# Reading an antibody interface on a DUF1491 protein

An arginine projects from a helix of the target, a DUF1491 family protein from Phreatobacter, and meets two aromatic rings and two glutamates of the starting antibody Fv. The structures and binding effects described here are model predictions, so experiments could tell a different story.

Target sequence: MRVTSGFWVSAFIRRVGLEGGFATLRRRGAEEAGAIAVTVSRASDRLVALFLQAPQSVFGEDRPEDRLFVAAWPEIFVEEEKVRDKLDREIRFDPDLWIVDVDDRDGRSFLDIART

Starting design: VH: QVQLVQSGAEVKKPGSSVKVSCKASGGTISNFGVSWVRQAPGQGLEWMGWIFAITRAANYAQKFQGRVIITADESSNTAYMELNSLKSEDTAVYYCAKEGDIFPKNRESYQILGLQIWGQGTMVTVSS VL: DIVLTQTPLSLPVSLGDQASISCRSSQSLVTKSGNTHLHWYLQKPGQSPKLLIYKVSNRFSGVPDRFSGSGSGTDFTLKISRVEAEDLGVYFCSQETELEGFTFGAGTKLELK

The two are predicted to dock like this:
């Protein structure tokens, strides 16, 4: 099925670096199946995006193995404090959560984003 | 200023296993990935696999899948490569090597720019 | 599945000569963002390999400016403008990907005539 969350995070961090972005692991989650949250910062402002893993059932039979993400808010980039507060709640709800921070000049997430 | 120091040379019989250590100093192993590369006498370089200590995720070259185990011990700042079911063609110098910091404190140290720092190598001889 | 083919496998030179080493990839090495992770290493006799050139054309710290890299897509070249004794050894080209780690060419031995 899916690779482990630890493997996926490692591959993601390498992909970001190979594509000229910058990624760090903020929080180690559960190796096998921990959910993954990704933040994105950019150089132009103090706003931050948060992407959360989309539920598998959202995609039906056409998306069997990919990890897809949704932005936590419709405007995507929000005040850092809002992201921090959301992540604090997510950790409390799910102590197995992985958190990866991405910094990219152009605000790229390097993620597969679900259309919703 | 990261340095990688490997364990000493080993002589092994066919069918046995070897475990080579790679101790980091001047840096924290959790902040970078470690690759293992081997070189048979008179031959080129062959990547075997890598590990991120902080995620504990190892990835192996297809040729070595099922025979190699790469691990890391954050408390001792040491990575390990174990190769099982040794054959005479496994006689080689085994290197550990790091890329730039994958989990850096600053952007300048982050760069994914090839294998920048190499251990001194460990000769493993497999003979009957 | 990426194969790197180096030519020549042996390159005899005199000190002060210009040297040129070729590396050809079986596939384009250009990432979606336009980056190319093609690197060159030098292994001197009895030593570990050392990074020389990264991302096609960038000299690693401490590498003299007589070394230059060039190329794009599938064809890459390392040049040494004036070979010195300390440049003798085996040169490897290499590429890396997020999932497969590293692939190396077979090497080019730079040696005195």
């Amino acid at each position: 099925m899916r690779v482990t969350s630890g493997f996926w995070v490692s591959a993601f961090i390498r992909r970001v670096g190979l594509e000229g972005g910058f990624a760090t692991l903020r929080r180690r989650g559960a190796e096998e199946a921990g959910a993954i949250a990704v933040t994105v910062s950019r150089a132009s402002d103090r706003l931050v995006a948060l992407f959360l893993q989309a539920p598998q059932s959202v995609f039906g039979e056409d998306r069997p193995e990919d990890r897809l993400f949704v932005a936590a808010w419709p405007e995507i980039f929000v005040e850092e404090e809002k992201v921090r507060d959301k992540l604090d709640r997510e950790i409390r709800f799910d102590p197995d959560l992985w958190i990866v921070d991405v910094d990219d000049r152009d605000g790229r997430s390097f993620l597969d984003i679900a259309r919703t | 200023q990261v340095q990688l120091v490997q364990s000493g040379a080993e002589v092994k019989k066919p069918g046995s296993s070897v475990k080579v250590s790679c101790k980091a100093s001047g840096g924290t192993i959790s902040n970078f990935g470690v690759s293992w590369v081997r070189q048979a006498p008179g031959q080129g370089l062959e990547w075997m696999g890598w590990i991120f200590a902080i995620t504990r995720a190892a990835n192996y070259a297809q040729k070595f899948q099922g025979r190699v185990i790469i691990t890391a011990d954050e408390s001792s700042n040491t990575a390990y490569m174990e190769l099982n079911s040794l054959k005479s063609e496994d006689t080689a110098v085994y290197y550990c090597a790091k890329e730039g910091d994958i989990f850096p404190k600053n952007r300048e140290s982050y760069q994914i720019l090839g294998l920048q720092i190499w251990g001194q190598g460990t000769m493993v001889t497999v003979s009957s | 599945d990426i194969v790197l083919t180096q030519t020549p496998l042996s390159l005899p030179v005199s000190l002060g000569d210009q040297a040129s080493i070729s590396c050809r990839s079986s596939q384009s090495l250009v990432t979606k963002s336009g980056n190319t992770h093609l690197h060159w290493y030098l292994q001197k006799p009895g030593q570990s390999p050392k990074l020389l050139i990264y991302k096609v054309s960038n000299r690693f710290s401490g590498v003299p400016d007589r070394f230059s890299g060039s190329g794009s897509g599938t064809d890459f070249t390392l040049k040494i403008s004036r070979v010195e004794a300390e440049d003798l050894g085996v040169y490897f080209c290499s590429q890396e990907t997020e999932l497969e780690g590293f692939t190396f060419g077979a090497g080019t031995k730079l040696e005195l005539k």

Numbering runs sequentially along each chain. Antibody residues carry the label VH or VL, and all others belong to the target.

The arginine, Arg14, rests against VH Trp50 and VH Phe52 and forms salt bridges with VH Glu99 and VL Glu96. Further along the helix, Leu18 and Glu19 face CDR-L1, while CDR-H3 reaches the strand bearing Phe22. Each step changes the template, meaning the best design so far, and is judged against it.

## 1. VH 59 and VL 32

What follows from changing VH Asn59 to Thr and VL Lys32 to Pro?

Prediction: The pair is expected to enhance affinity, and both changes enter the template. VH 59 still lies against Phe7, VL 32 still only grazes Glu19, and VH Tyr110 loses contact with Gly17. These contacts do not explain the gain, though proline may steady CDR-L1.

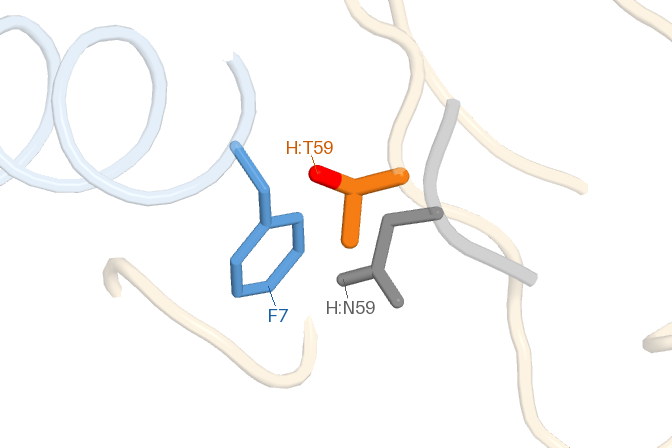
VH Asn59 to Thr beside Phe7, with the old side chain gray, the new one orange and the target residue blue. Throughout, dashed lines are the polar contacts of just the one model drawn; the discussion ignores those that don't recur across predictions.

## 2. VH 50 and VL 99

How does the design fare with VH Trp50 to Pro and VL Leu99 to Thr?

Prediction: It is predicted to bind far worse. The tryptophan leans on Arg14 and the leucine on Phe7, whereas neither replacement keeps a steady contact. Losing either packing surface could matter, and proline may also distort the backbone.

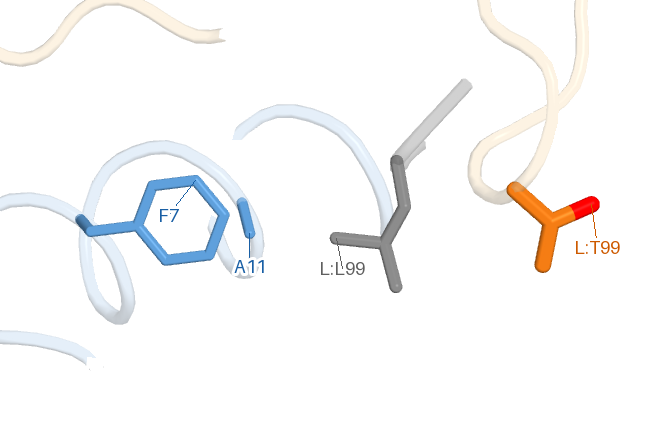
VL Leu99 to Thr, with Phe7 and Ala11.

## 3. VH 107 and VL 31

What about VH Arg107 to Val with VL Thr31 to His?

Prediction: The modelled interaction gets much weaker. In the template, the arginine forms a salt bridge with Asp103 and the threonine hydrogen-bonds to Glu19. The variant cannot be placed reliably on the target, so its contacts are unknown.

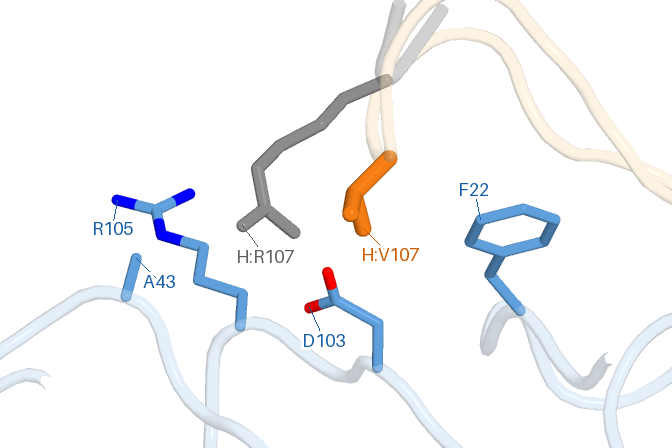
VH Arg107 to Val, with Phe22, Asp103 and Arg105.

## 4. VH 102 and VH 103

What is the effect of VH Ile102 to Val and VH Phe103 to Ser?

Prediction: This step is expected to hurt. Either residue at VH 102 only brushes the target. The phenylalanine, however, lies against Phe22 and Thr24, which serine hardly reaches, suggesting a cost in lost packing.

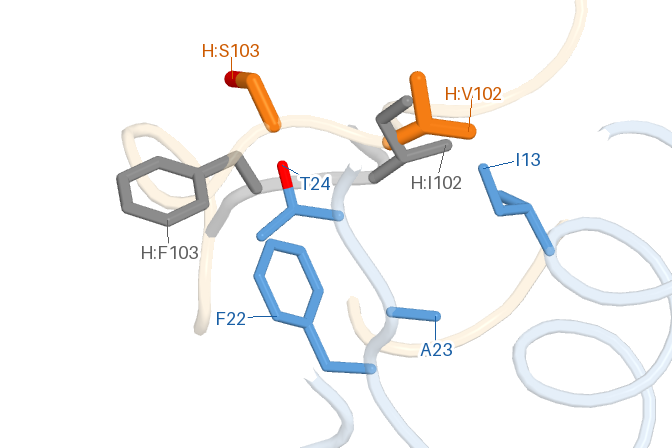
VH Ile102 to Val and VH Phe103 to Ser, with Ile13, Phe22, Ala23 and Thr24.

## 5. VH 50 and VL 32

How does binding respond to VH Trp50 to Leu and VL Pro32 to Met?

Prediction: The combination is predicted to impair binding. Leucine keeps little of the tryptophan's contact with Arg14, and methionine, like proline, only skims Glu19. An aromatic face suits arginine's flat, charged tip, which may explain why both steps replacing VH Trp50 lose ground, though neither isolates it.

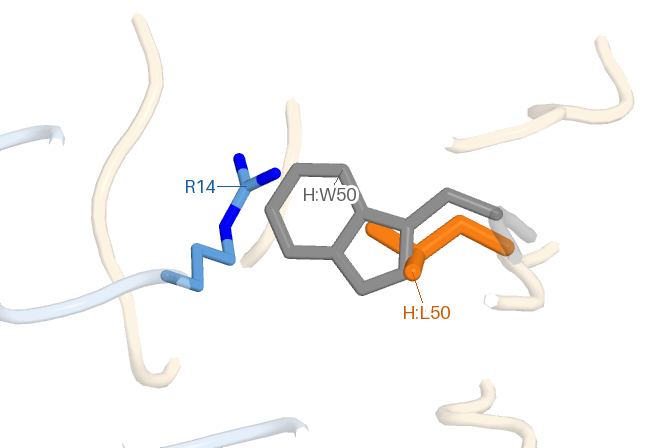
VH Trp50 to Leu, with Arg14.

## 6. VL 33 and VL 97

What happens with VL Ser33 to Arg and VL Thr97 to Phe?

Prediction: They are expected to reduce affinity sharply. Serine hydrogen-bonds to Glu19 and Arg108. Arginine keeps the backbone bond to Glu19 and gains salt bridges with Asp104 and Asp106, but gives up the side-chain bonds and brings positive charge close to Arg108. The phenylalanine merely grazes Leu18. New salt bridges need not repay what a step disturbs.

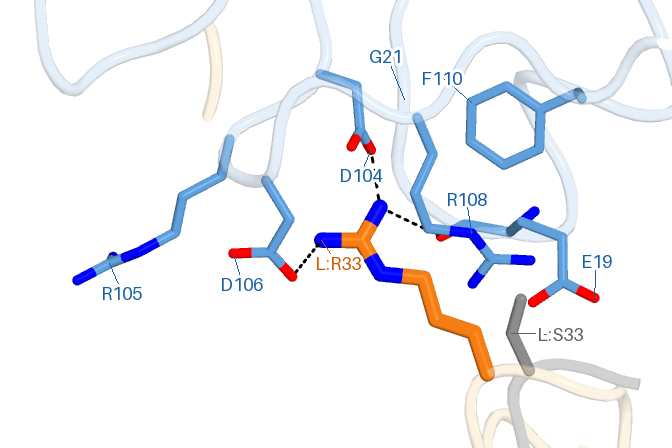
VL Ser33 to Arg, with Glu19, Asp104, Asp106 and Arg108.

## 7. VH 56, VH 104 and VL 33

Where do VH Arg56 to Gly, VH Pro104 to Arg and VL Ser33 to Thr lead?

Prediction: The variant is predicted to bind much worse. Glycine removes a like-charge pairing with Arg28, but also the packing there. The new arginine loosens proline's contact with Phe22, and threonine bonds to Glu19 without serine's backbone bond or its link to Arg108. Any of these losses could contribute.

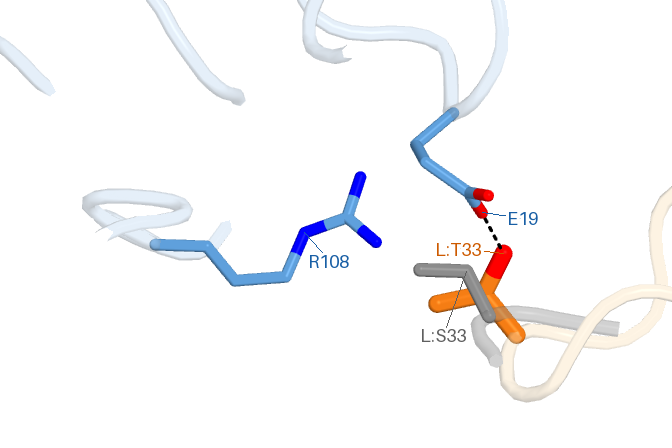
VL Ser33 to Thr, with Glu19 and Arg108.

## 8. VL 37 and VL 98

What comes of VL His37 to Trp and VL Glu98 to Trp?

Prediction: The modelled interaction gets far weaker. The histidine's packing against Leu18 and hydrogen bond to its backbone disappear, as does the glutamate's salt bridge with Arg15. VL Trp98 meets Trp8, Ala11, Phe12 and Arg15, but the antibody shifts and VH Trp50 leaves Arg14. The two large rings may not fit the original arrangement.

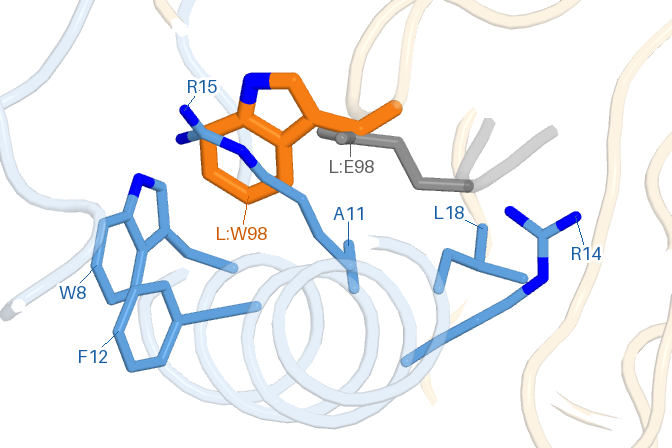
VL Glu98 to Trp, with Trp8, Ala11, Phe12 and Arg15.

## 9. VH 54 and VH 107

Do VH Ile54 to Val and VH Arg107 to Tyr help or hurt?

Prediction: They are expected to hurt. Valine preserves isoleucine's contact with Leu25 and its backbone bond to Arg28. Tyrosine spreads over Ala43, Asp103, Asp104 and Arg105 but cannot make arginine's salt bridge with Asp103, so charge may matter more here than coverage.

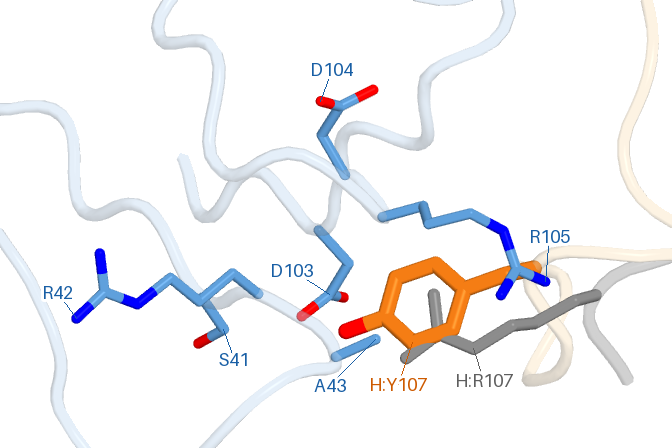
VH Arg107 to Tyr, with Ala43, Asp103, Asp104 and Arg105.

## 10. VH 110 and VL 37

What results from VH Tyr110 to Trp and VL His37 to Asp?

Prediction: The pair is predicted to impair binding severely. The template's tyrosine touches Gly21, Phe22 and Asp103, and its histidine holds Leu18. No dependable arrangement emerges for the variant, so repulsion between the new aspartate and Glu19 is only a possibility.

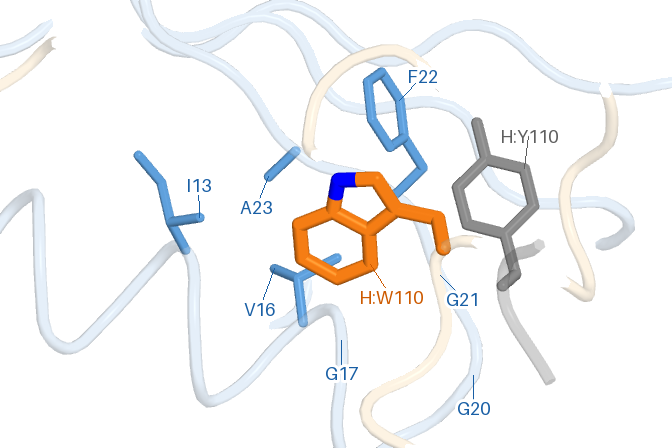
VH Tyr110 to Trp, overlaid on the template's pose, with Gly17, Gly21 and Phe22.

## 11. VH 102 and VL 37

And how do VH Ile102 to Thr and VL His37 to Phe fare?

Prediction: This design is predicted to bind far worse, and its placement is too uncertain to read. The isoleucine makes only light contacts, while phenylalanine cannot supply histidine's hydrogen bond to the Leu18 backbone. Three replacements of VL His37 now accompany large losses, suggesting that it matters, although each comes with another change.

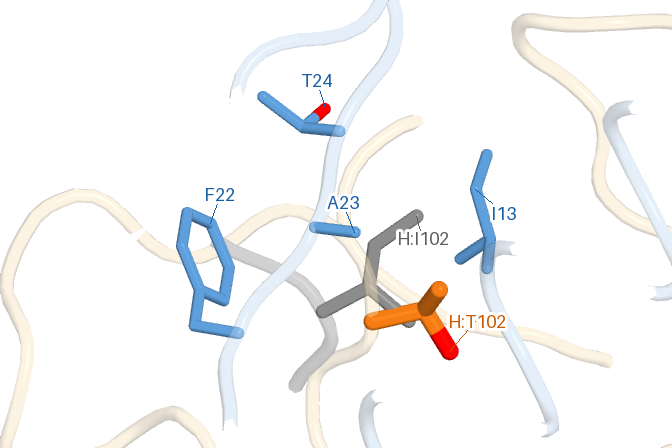
VH Ile102 to Thr, overlaid on the template's pose, with Ile13, Phe22, Ala23 and Thr24.

## 12. VL 35 and VL 98

What happens with VL Asn35 to Leu and VL Glu98 to Tyr?

Prediction: The modelled interaction gets stronger, and both changes join the template. Leucine rests against Glu19, where asparagine bonds to the backbone. Tyrosine keeps glutamate's packing with Arg14 and Arg15 and adds Ala11. The salt bridge to Arg15 goes, as does that between VL Glu96 and Arg14, so the new packing appears to outweigh the lost polar contacts.

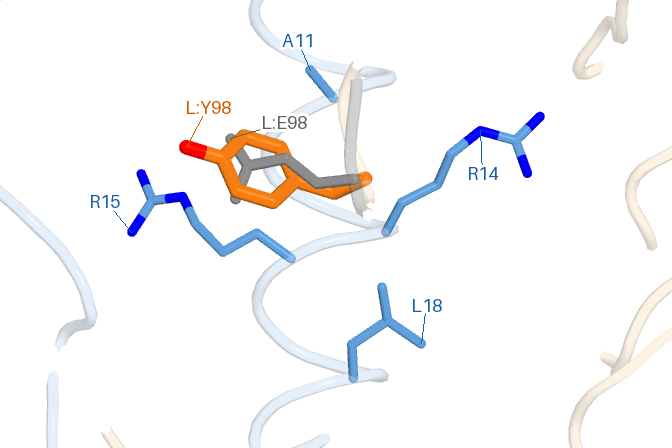
VL Glu98 to Tyr, with Ala11, Arg14 and Arg15.

## 13. VH 55 and VH 111

What is the effect of VH Thr55 to Val and VH Gln111 to Leu?

Prediction: The step is expected to reduce affinity. Threonine hydrogen-bonds to Ser10 and touches the target's Trp98. Valine touches both, plus Gly6 and Val9, but lacks the hydroxyl for that bond. Neither residue at VH 111 has a lasting contact, making the lost bond a plausible cause.

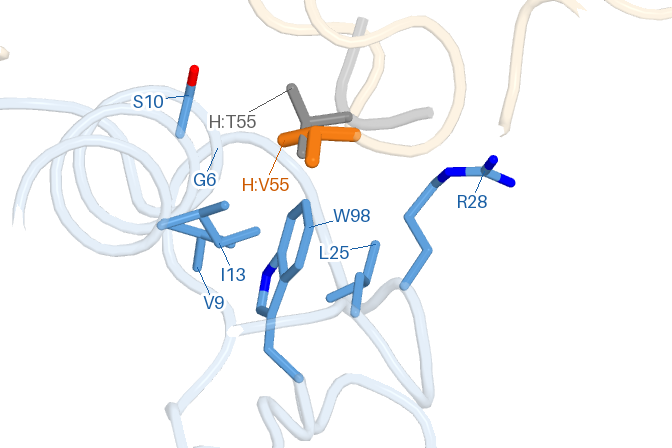
VH Thr55 to Val, with the target's Gly6, Val9, Ser10 and Trp98.

## 14. VH 100, VH 110 and VH 113

Where do VH Gly100 to Gln, VH Tyr110 to Gln and VH Leu113 to Phe lead?

Prediction: Together they are predicted to improve binding, and the template takes all three. Neither the glycine nor, by this stage, the tyrosine has a steady contact. VH Gln100 now brushes Ile13, Arg14 and Gly17, VH Gln110 meets Phe22, and VH Phe113 adds Gly17 to leucine's contact with Leu18. Fuller coverage may explain the gain, even though VH Phe103 leaves Thr24.

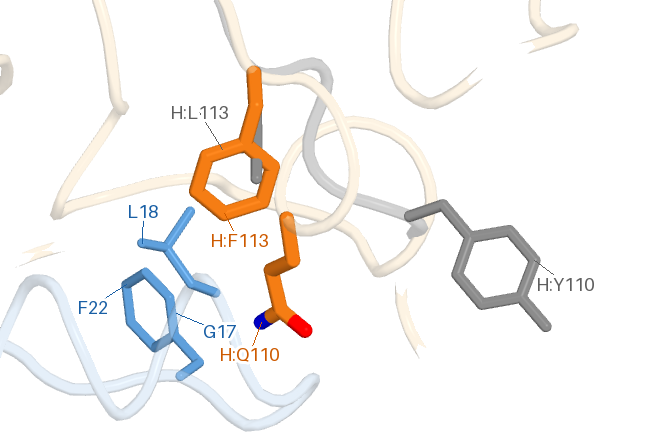
VH Tyr110 to Gln and VH Leu113 to Phe, with Gly17, Leu18 and Phe22, the old binder overlaid on the new pose.

## 15. VH 52, VH 53 and VL 98

How does binding respond to VH Phe52 to Gln, VH Ala53 to Asp and VL Tyr98 to Gln?

Prediction: The trio is expected to reduce affinity greatly. VH 52 exchanges packing against Ser10, Ile13 and Arg14 for a hydrogen bond to Ser10, and VL 98 gains a bond to Arg15 but leaves Arg14. Aspartate, like alanine, scarcely reaches Arg28, which loses its salt bridge with VH Glu74. Removing two rings from Arg14 may be costly, despite its restored bridge to VL Glu96.

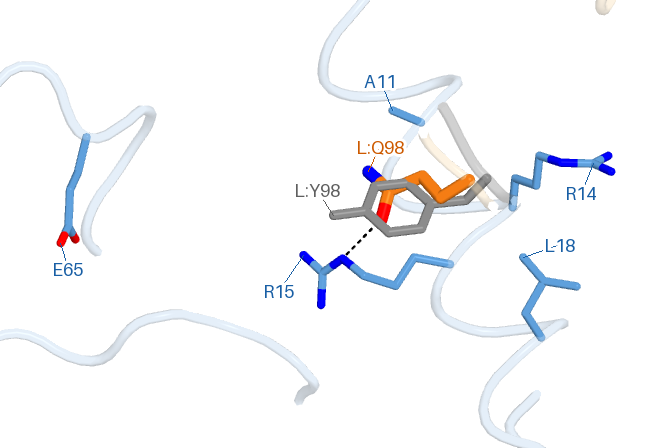
VL Tyr98 to Gln, with Ala11, Arg14 and Arg15.

## 16. VH 59, VL 32 and VL 98

What follows from VH Thr59 to Asn, VL Pro32 to Lys and VL Tyr98 to Glu, all starting residues?

Prediction: The modelled interaction gets weaker. VH 59 stays against Phe7, and lysine swaps proline's packing with Glu19 for a backbone hydrogen bond. VL Glu98 and VL Glu96 regain their salt bridges, but VL 98 loses Ala11 and VH Phe52 loses Arg14. Again, packing here seems worth more than added charge pairs.

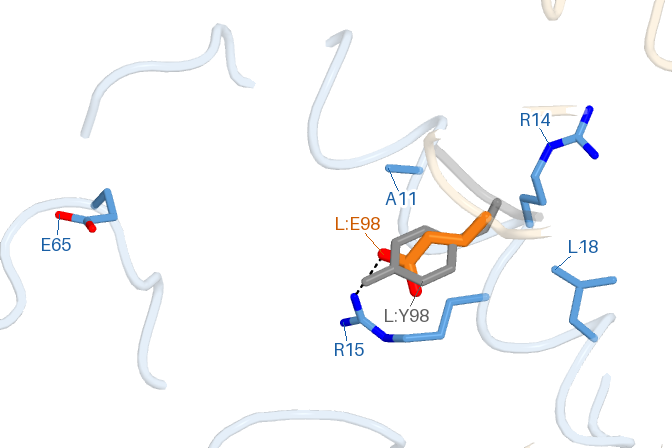
VL Tyr98 to Glu, with Ala11, Arg14 and Arg15.

## What this target wants

The best design comes from step 14 and is predicted to bind far better than the start. It carries VH Thr59, VH Gln100, VH Gln110, VH Phe113, VL Pro32, VL Leu35 and VL Tyr98.

Final design: VH: QVQLVQSGAEVKKPGSSVKVSCKASGGTISNFGVSWVRQAPGQGLEWMGWIFAITRAATYAQKFQGRVIITADESSNTAYMELNSLKSEDTAVYYCAKEQDIFPKNRESQQIFGLQIWGQGTMVTVSS VL: DIVLTQTPLSLPVSLGDQASISCRSSQSLVTPSGLTHLHWYLQKPGQSPKLLIYKVSNRFSGVPDRFSGSGSGTDFTLKISRVEAEDLGVYFCSQETYLEGFTFGAGTKLELK

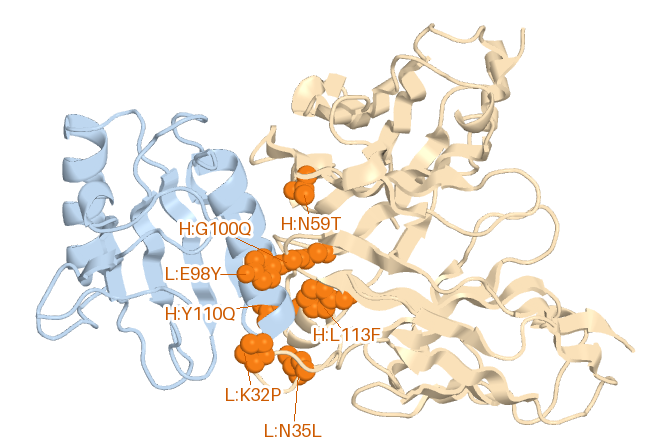
The final complex, with the target pale blue, the binder pale orange and side chains that differ from the start as orange spheres.

Because changes come in groups, individual roles remain inferences. The predictions favor aromatic rings around Arg14, at VH 50, VH 52 and VL 98, alongside a salt bridge from VH Glu99. They also favor nonpolar packing against Gly17, Leu18 and Glu19, supplied by VH Phe113, VL Leu35 and VL Pro32. Compact hydrogen-bonding side chains complete the interface: VH Thr55 for Ser10, VL Thr31 and VL Ser33 for Glu19, and VL His37 for the Leu18 backbone.

The predictions disfavor stripping the rings from Arg14, placing tryptophans at both VL 37 and VL 98, bringing positive charge up to Arg108, and giving up those compact side chains' hydrogen bonds merely to touch more surface.